Editing a nanobody against an EF-Tu-like domain

A phenylalanine on one strand of the target meets a pair of leucines from the starting nanobody, in a site bordered by loops rich in lysine and arginine. The target is a translation elongation factor EFTu-like domain-containing protein, possibly just one domain of it. All structures here are computed, and every reported effect rests on a model's assessment of the interface, not on measurement.

Target: MPEEKIGSVFDYFAKIGVAAVRIEEGTLRVGDTIHIKGHTTDFTQQVTSMQIEKQPVEEAKPGDEVGIKVEDRVRRGDKVYKVIE

Starting nanobody: QVQLVESGGGLVQTGGSLRLSCAASGRTSSISAVGWFRQAPGKEREFVSSILWTLGNTFYANSVKGRFTISRDNAKNTVYLQMNSLKAEDTAVYYCAATVRFGADIDDPSDYSYWGQGTQVTVSS

Predicted structure:
């Protein structure tokens, strides 16, 4: 399936299952499917919610630093791809 | 690499309020979270509250929920702890701490590498 790189992970908070993701390219929306990939990380999930500074947002654009609920542990520098179709 | 300075402690009566400040300097862009911890005489240091540096999520120990509020002034690299409805059991030295670790447990003092000097809070009847 085609994928578009949209950003990377810069932090992770295990107690709440949230990855901090910096958006670098494209646009990410709630409901999109993302593929998170790194040396020890490889999984795909839907984006069920996003937050910028605790405020829920429907979309994120380049330059945004977003909290995303994640289904598995992530690591610094893991790449985040938006799955197209 | 991160320096933290607390202020705002003091003597206050039961039911009163205090606001603690924690000024961060140095490599503040590396901070993942800032936490407040407290230690009463003869007791272990315990978690009070923490805030995620970039995302702004807040966390509280059960004993302080509803009474204490943590916040951050992004422009000043300063974290605040507003303490309301103070009780005798809140008497302690309060420490500000910062973690730079990826994936840190935000309520575990062993994950915090940078600590302020502490500020005394005394609640009297």
């Amino acid at each position: 399936m085609p994928e578009e790189k949209i950003g990377s992970v810069f932090d992770y908070f295990a107690k709440i299952g949230v990855a901090a993701v910096r958006i670098e390219e494209g646009t990410l929306r709630v409901g999109d499917t993302i593929h998170i990939k790194g040396h020890t990380t490889d999984f795909t999930q839907q984006v069920t919610s996003m937050q910028i500074e605790k405020q829920p947002v429907e979309e994120a654009k380049p330059g945004d630093e977003v909290g995303i609920k994640v289904e598995d542990r992530v690591r610094r520098g893991d790449k985040v791809y938006k799955v197209i179709e | 690499q991160v320096q933290l300075v607390e202020s705002g402690g003091g003597l206050v009566q039961t039911g009163g309020s205090l606001r603690l400040s924690c000024a961060a300097s140095g490599r503040t862009s590396s901070i993942s979270a800032v936490g407040w911890f407290r230690q009463a005489p003869g007791k272990e240091r315990e978690f009070v509250s923490s805030i995620l540096w970039t995302l702004g999520n807040t966390f509280y120990a059960n004993s302080v929920k509803g009474r204490f509020t943590i916040s951050r002034d992004n422009a000043k690299n300063t974290v605040y702890l507003q303490m309301n409805s103070l009780k005798a059991e809140d008497t302690a030295v309060y420490y500000c701490a910062a973690t730079v670790r990826f994936g840190a447990d935000i309520d575990d003092p062993s994950d915090y590498s940078y600590w302020g000097q502490g500020t005394q809070v005394t609640v009297s009847s």

Numbering is sequential along each chain, not by an antibody scheme. Each trial edits the template, meaning the best nanobody so far, and is compared with it.

The first trial, L55F+R101T, is predicted to destabilize the complex greatly, and yields no reliable binding mode. In the template, CDR2's Leu55 nestles among target Phe13, Ala20, Val66 and Gly67, where a phenyl ring may not fit. CDR3's Arg101 only grazes target Asp11, but its share of the loss cannot be separated.

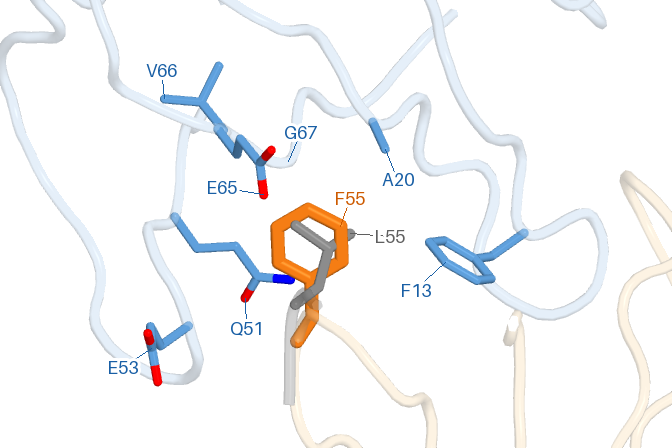
L55F near target Phe13, Ala20, Val66 and Gly67, with the old side chain gray, the new one orange and target residues blue. In every panel, a dashed line is a polar contact in that particular model; the discussion ignores those that don't recur across predictions.

With S32D+T58S, predicted affinity falls steeply and the placement becomes uncertain. CDR1's Ser32 hydrogen-bonds to target Asp11, so aspartate there probably brings like charges together. Serine at CDR2 position 58 keeps the hydroxyl that could bond to target Lys54, making it the milder change chemically.

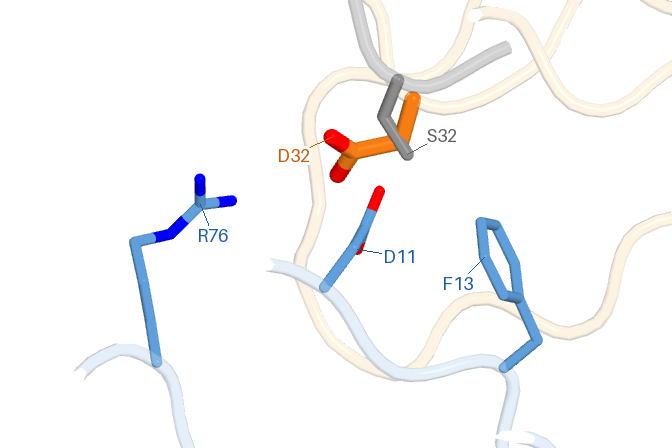
S32D beside target Asp11, Phe13 and Arg76.

L52I+F102K is strongly disfavored by the calculation, which cannot dock it convincingly. CDR3's Phe102 lies between the target strand from Val9 to Tyr12 and the loop of Val74, Arg75 and Arg76. Lysine would replace that ring with a positive charge beside arginines, while isoleucine reshapes CDR2's contact with target Phe13.

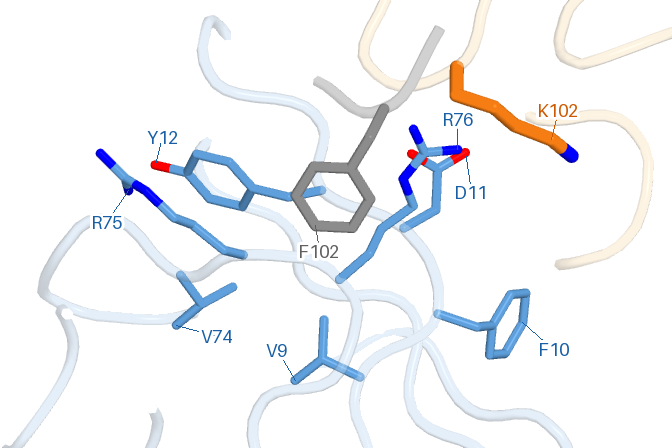
F102K among target Phe10, Tyr12, Arg75 and Arg76.

S32A+T54I is expected to hurt. Alanine loses the hydrogen bond to target Asp11 and only brushes it and Phe13. In CDR2, Ile54 rests against target Phe10 and Glu65 as threonine did, so the missing hydroxyl at 32 is the likelier cause.

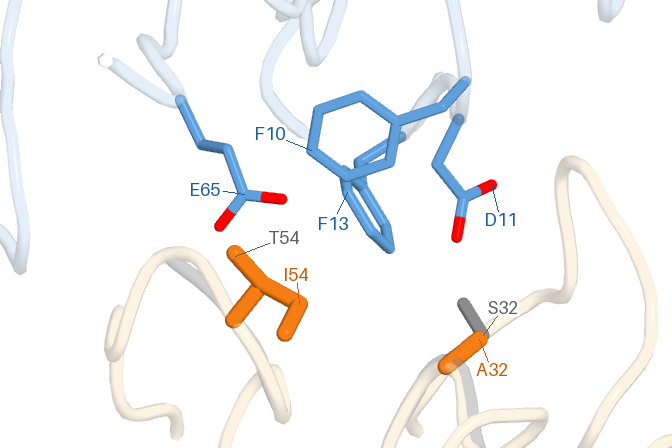
T54I and S32A with target Phe10, Asp11, Phe13 and Glu65.

N57E+F102K proves far inferior by the score, with no dependable pose. CDR2's Asn57 has only glancing contacts with target Ile16, Gln51 and Lys54. Glutamate might complement that lysine, but it does not rescue a design again lacking the Phe102 ring.

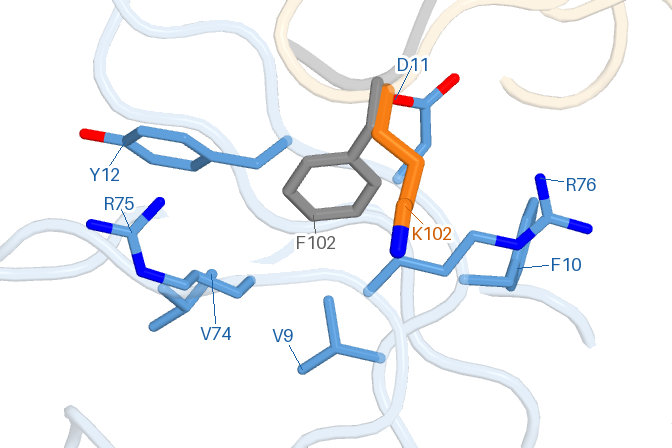
F102K between target Val9 to Tyr12 and Val74 to Arg76.

Predicted affinity rises with T54I+G103D, which becomes the template. In CDR3, Asp103 keeps glycine's backbone hydrogen bonds to target Asp11 and Tyr12. It adds contact with Tyr12, a hydrogen bond to the Ala14 backbone and a salt bridge to Arg73, and binder Ile106 now reaches target Lys15. Ile54 keeps the same partners, so the aspartate plausibly drives the gain, though it is not tested alone.

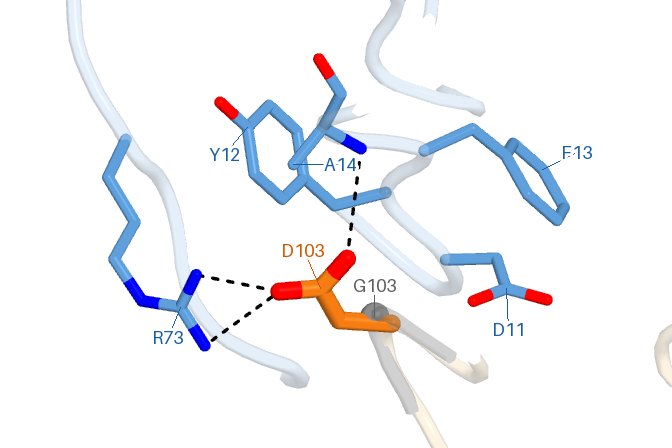
G103D with target Asp11, Tyr12, Ala14 and Arg73.

L52M+F102Y is expected to hurt badly, and the model cannot settle on an arrangement. Tyrosine preserves the ring at 102, but its hydroxyl may find no room or partner. Flexible methionine could also disturb Leu52's fit against target Phe13.

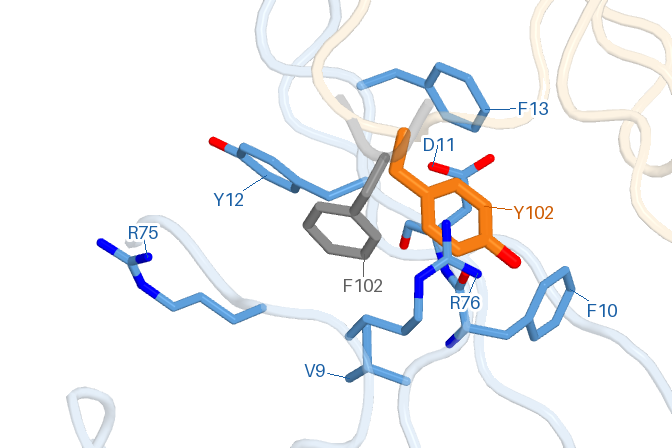
F102Y, laid onto the earlier design's pose, near target Phe10, Tyr12 and Arg76.

The calculation heavily disfavors S32D+G56E and gives no trustworthy complex. Aspartate again faces target Asp11, suggesting repulsion. Glutamate replaces a CDR2 glycine that skims target Lys54, and may also sit poorly near the target's Glu53.

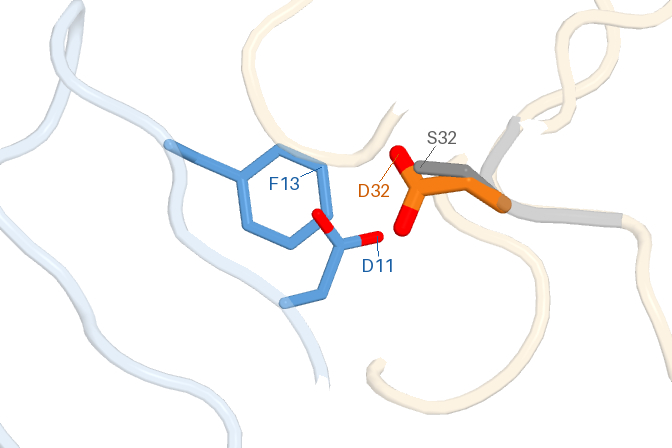
S32D, laid onto the earlier design's pose, beside target Asp11 and Phe13.

For L55A+N57I, predicted affinity drops sharply and the binding mode is unresolved. Alanine would leave much of Leu55's hydrophobic niche empty. In this template Asn57 lies against target Lys54 and hydrogen-bonds to Gln51, a bond isoleucine's side chain cannot make.

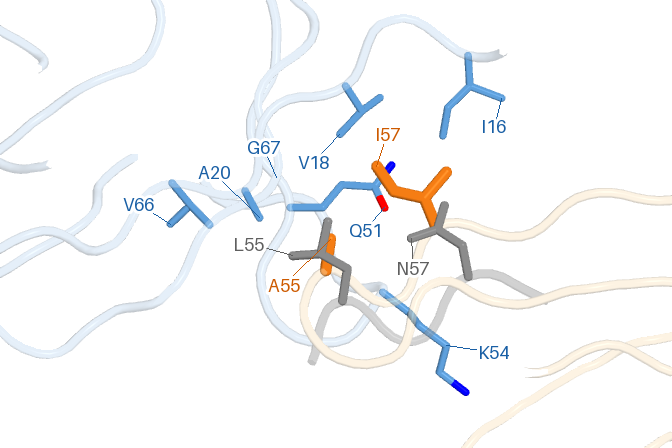
L55A and N57I near target Ala20, Gln51, Lys54 and Val66.

F102Q+D103Y is predicted to destabilize the complex severely, leaving no credible pose. Glutamine gives up the broad nonpolar face of Phe102. Tyrosine cannot form Asp103's salt bridge and may be too bulky beside the target's Tyr12 and Ala14.

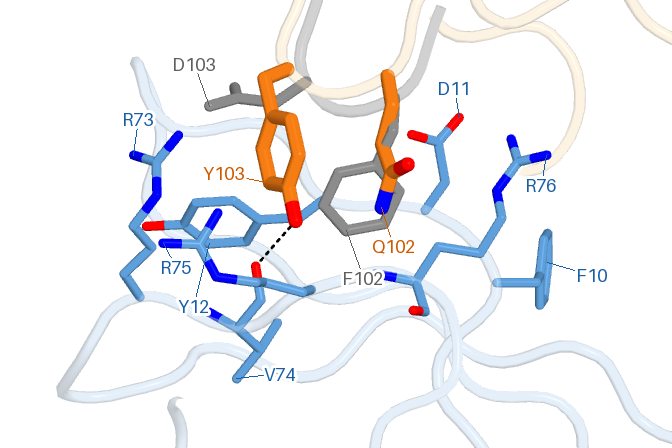
D103Y and F102Q with target Asp11, Tyr12, Arg73 and Arg76.

G56L+D103N is superior by the score, and both edits join the template. Leu56 now leans on target Glu53, where glycine offered no side chain. Asn103 loses the salt bridge to target Arg73 but retains the contact with Tyr12 and the bonds to Asp11, Tyr12 and Ala14. This suggests that compact, polar chemistry matters more at 103 than charge, although neither edit is isolated.

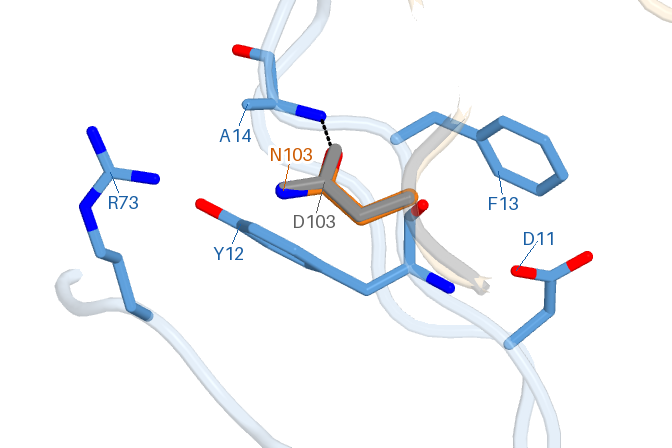
D103N with target Asp11, Tyr12, Ala14 and Arg73.

I54F+F102E lowers predicted affinity. Phe54 keeps isoleucine's partners. Glu102 stays against target Arg75 and Arg76 and bonds to the Arg76 backbone, as binder Val100 now does, but it loses the strand from Val9 to Tyr12. The binder also gives up Asn103's bond to Asp11, Leu55's contact with Val66 and Ile106's with Phe13. The new bonds apparently cannot repay the lost packing.

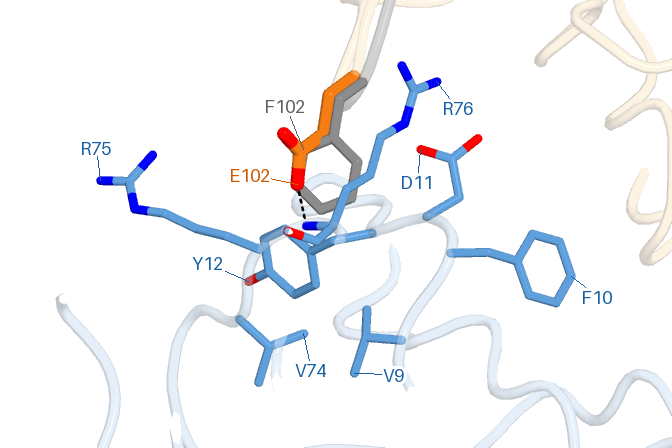
F102E among target Phe10, Tyr12, Arg75 and Arg76.

L56Y+R101I is disfavored by the calculation. Tyr56 meets target Glu53 as leucine did, and Ile101, like arginine, only skirts target Asp11 and Arg76. These unchanged contacts do not explain the decline.

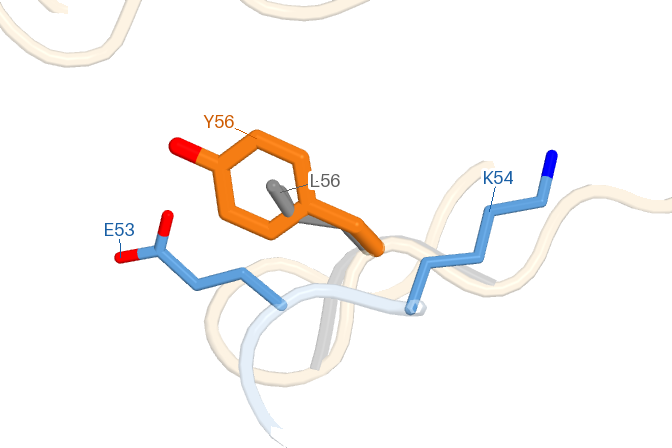
L56Y beside target Glu53 and Lys54.

T58Q+N103F comes out far inferior by the score, its docking left in doubt. Phenylalanine cannot make a side-chain hydrogen bond to target Ala14 and, like tyrosine earlier, may crowd the spot. Glutamine is longer than Thr58 and could miss target Lys54.

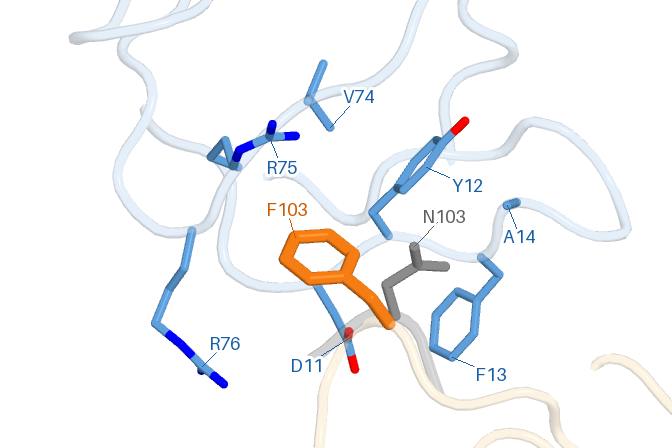
N103F, laid onto the earlier design's pose, near target Asp11, Tyr12 and Ala14.

F102E+D107Q is predicted to destabilize the complex. Glu102 again holds only the target's arginine loop, and although Val100 bonds to Arg76, the links from Asn103 to target Asp11 and Ile106 to target Phe13 disappear. CDR3's Gln107 still touches target Lys15, but without aspartate's salt bridge.

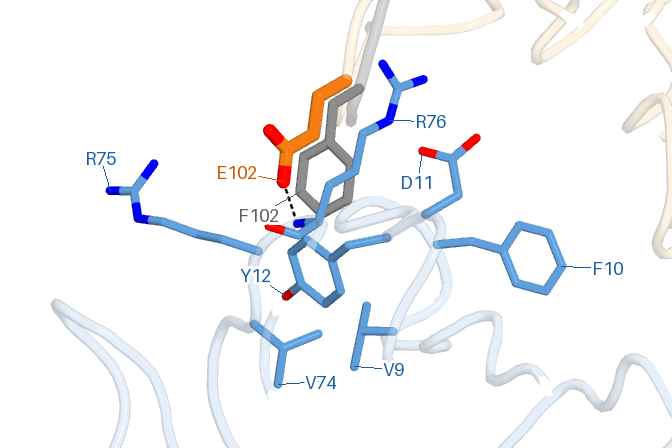
F102E with target Val9 to Tyr12 and Val74 to Arg76.

S32E+F59R is expected to hurt a great deal, and no clear pose emerges. Glutamate puts another acid beside target Asp11. In CDR2, arginine replaces the Phe59 ring that covers target Ile16, setting a charge against a nonpolar side chain.

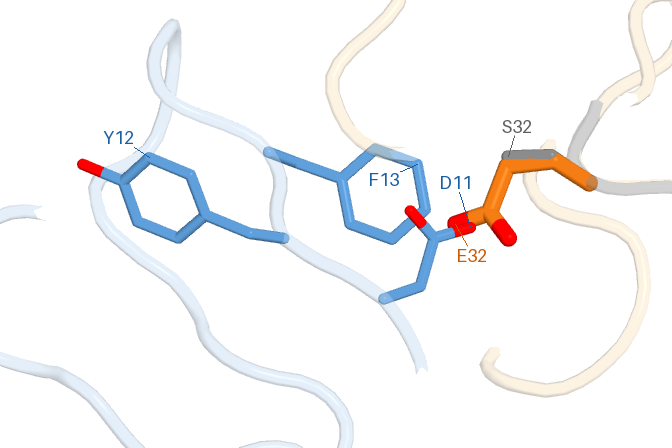
S32E, laid onto the earlier design's pose, beside target Asp11, Tyr12 and Phe13.

With N57L+F102E, predicted affinity falls a long way. Leu57 touches target Lys54 but forfeits the hydrogen bond to Gln51. Glu102 and Val100 engage the arginine loop as before, while Leu55 loses target Phe13 and Asn103 its bond to Asp11. The drop exceeds those of the other F102E pairs, hinting that Asn57 contributes.

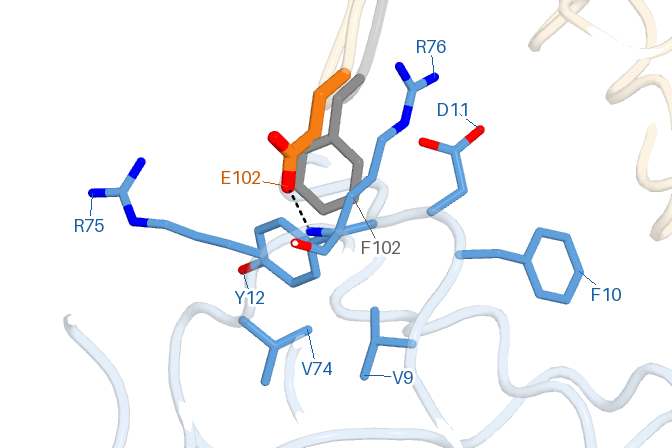
F102E near target Asp11, Tyr12, Arg75 and Arg76.

The best design overall carries T54I+G56L+G103N. It is far superior to the start by the score, and its interface is predicted with confidence.

Final nanobody: QVQLVESGGGLVQTGGSLRLSCAASGRTSSISAVGWFRQAPGKEREFVSSILWILLNTFYANSVKGRFTISRDNAKNTVYLQMNSLKAEDTAVYYCAATVRFNADIDDPSDYSYWGQGTQVTVSS

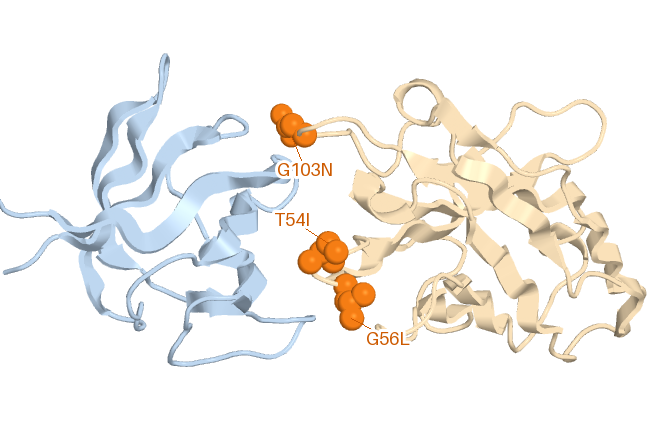
The final complex, with the target pale blue, the binder pale orange and side chains that differ from the start as orange spheres.

The predictions favor a binder anchored by Phe102 between the target's strand and arginine loop, and by Leu52 and Leu55 around target Phe13. Position 103 suits a compact polar side chain, asparagine or aspartate, that reaches the target's Ala14 backbone. Nonpolar Ile54, Leu56, Phe59 and Ile106 extend the contact. Around them, the favored polar pairs are binder Ser32 with target Asp11, Asn57 with Gln51, Thr58 and the Leu55 backbone with Lys54, framework Asn74 with Glu53, and Asp107 with Lys15.

The calculations argue against acids or loss of the hydroxyl at 32, a larger or smaller residue at 55, aromatic rings at 103, and every replacement tried for Phe102. Because all edits came in pairs, these preferences are inferences, firmest where a position gives the same result with different partners.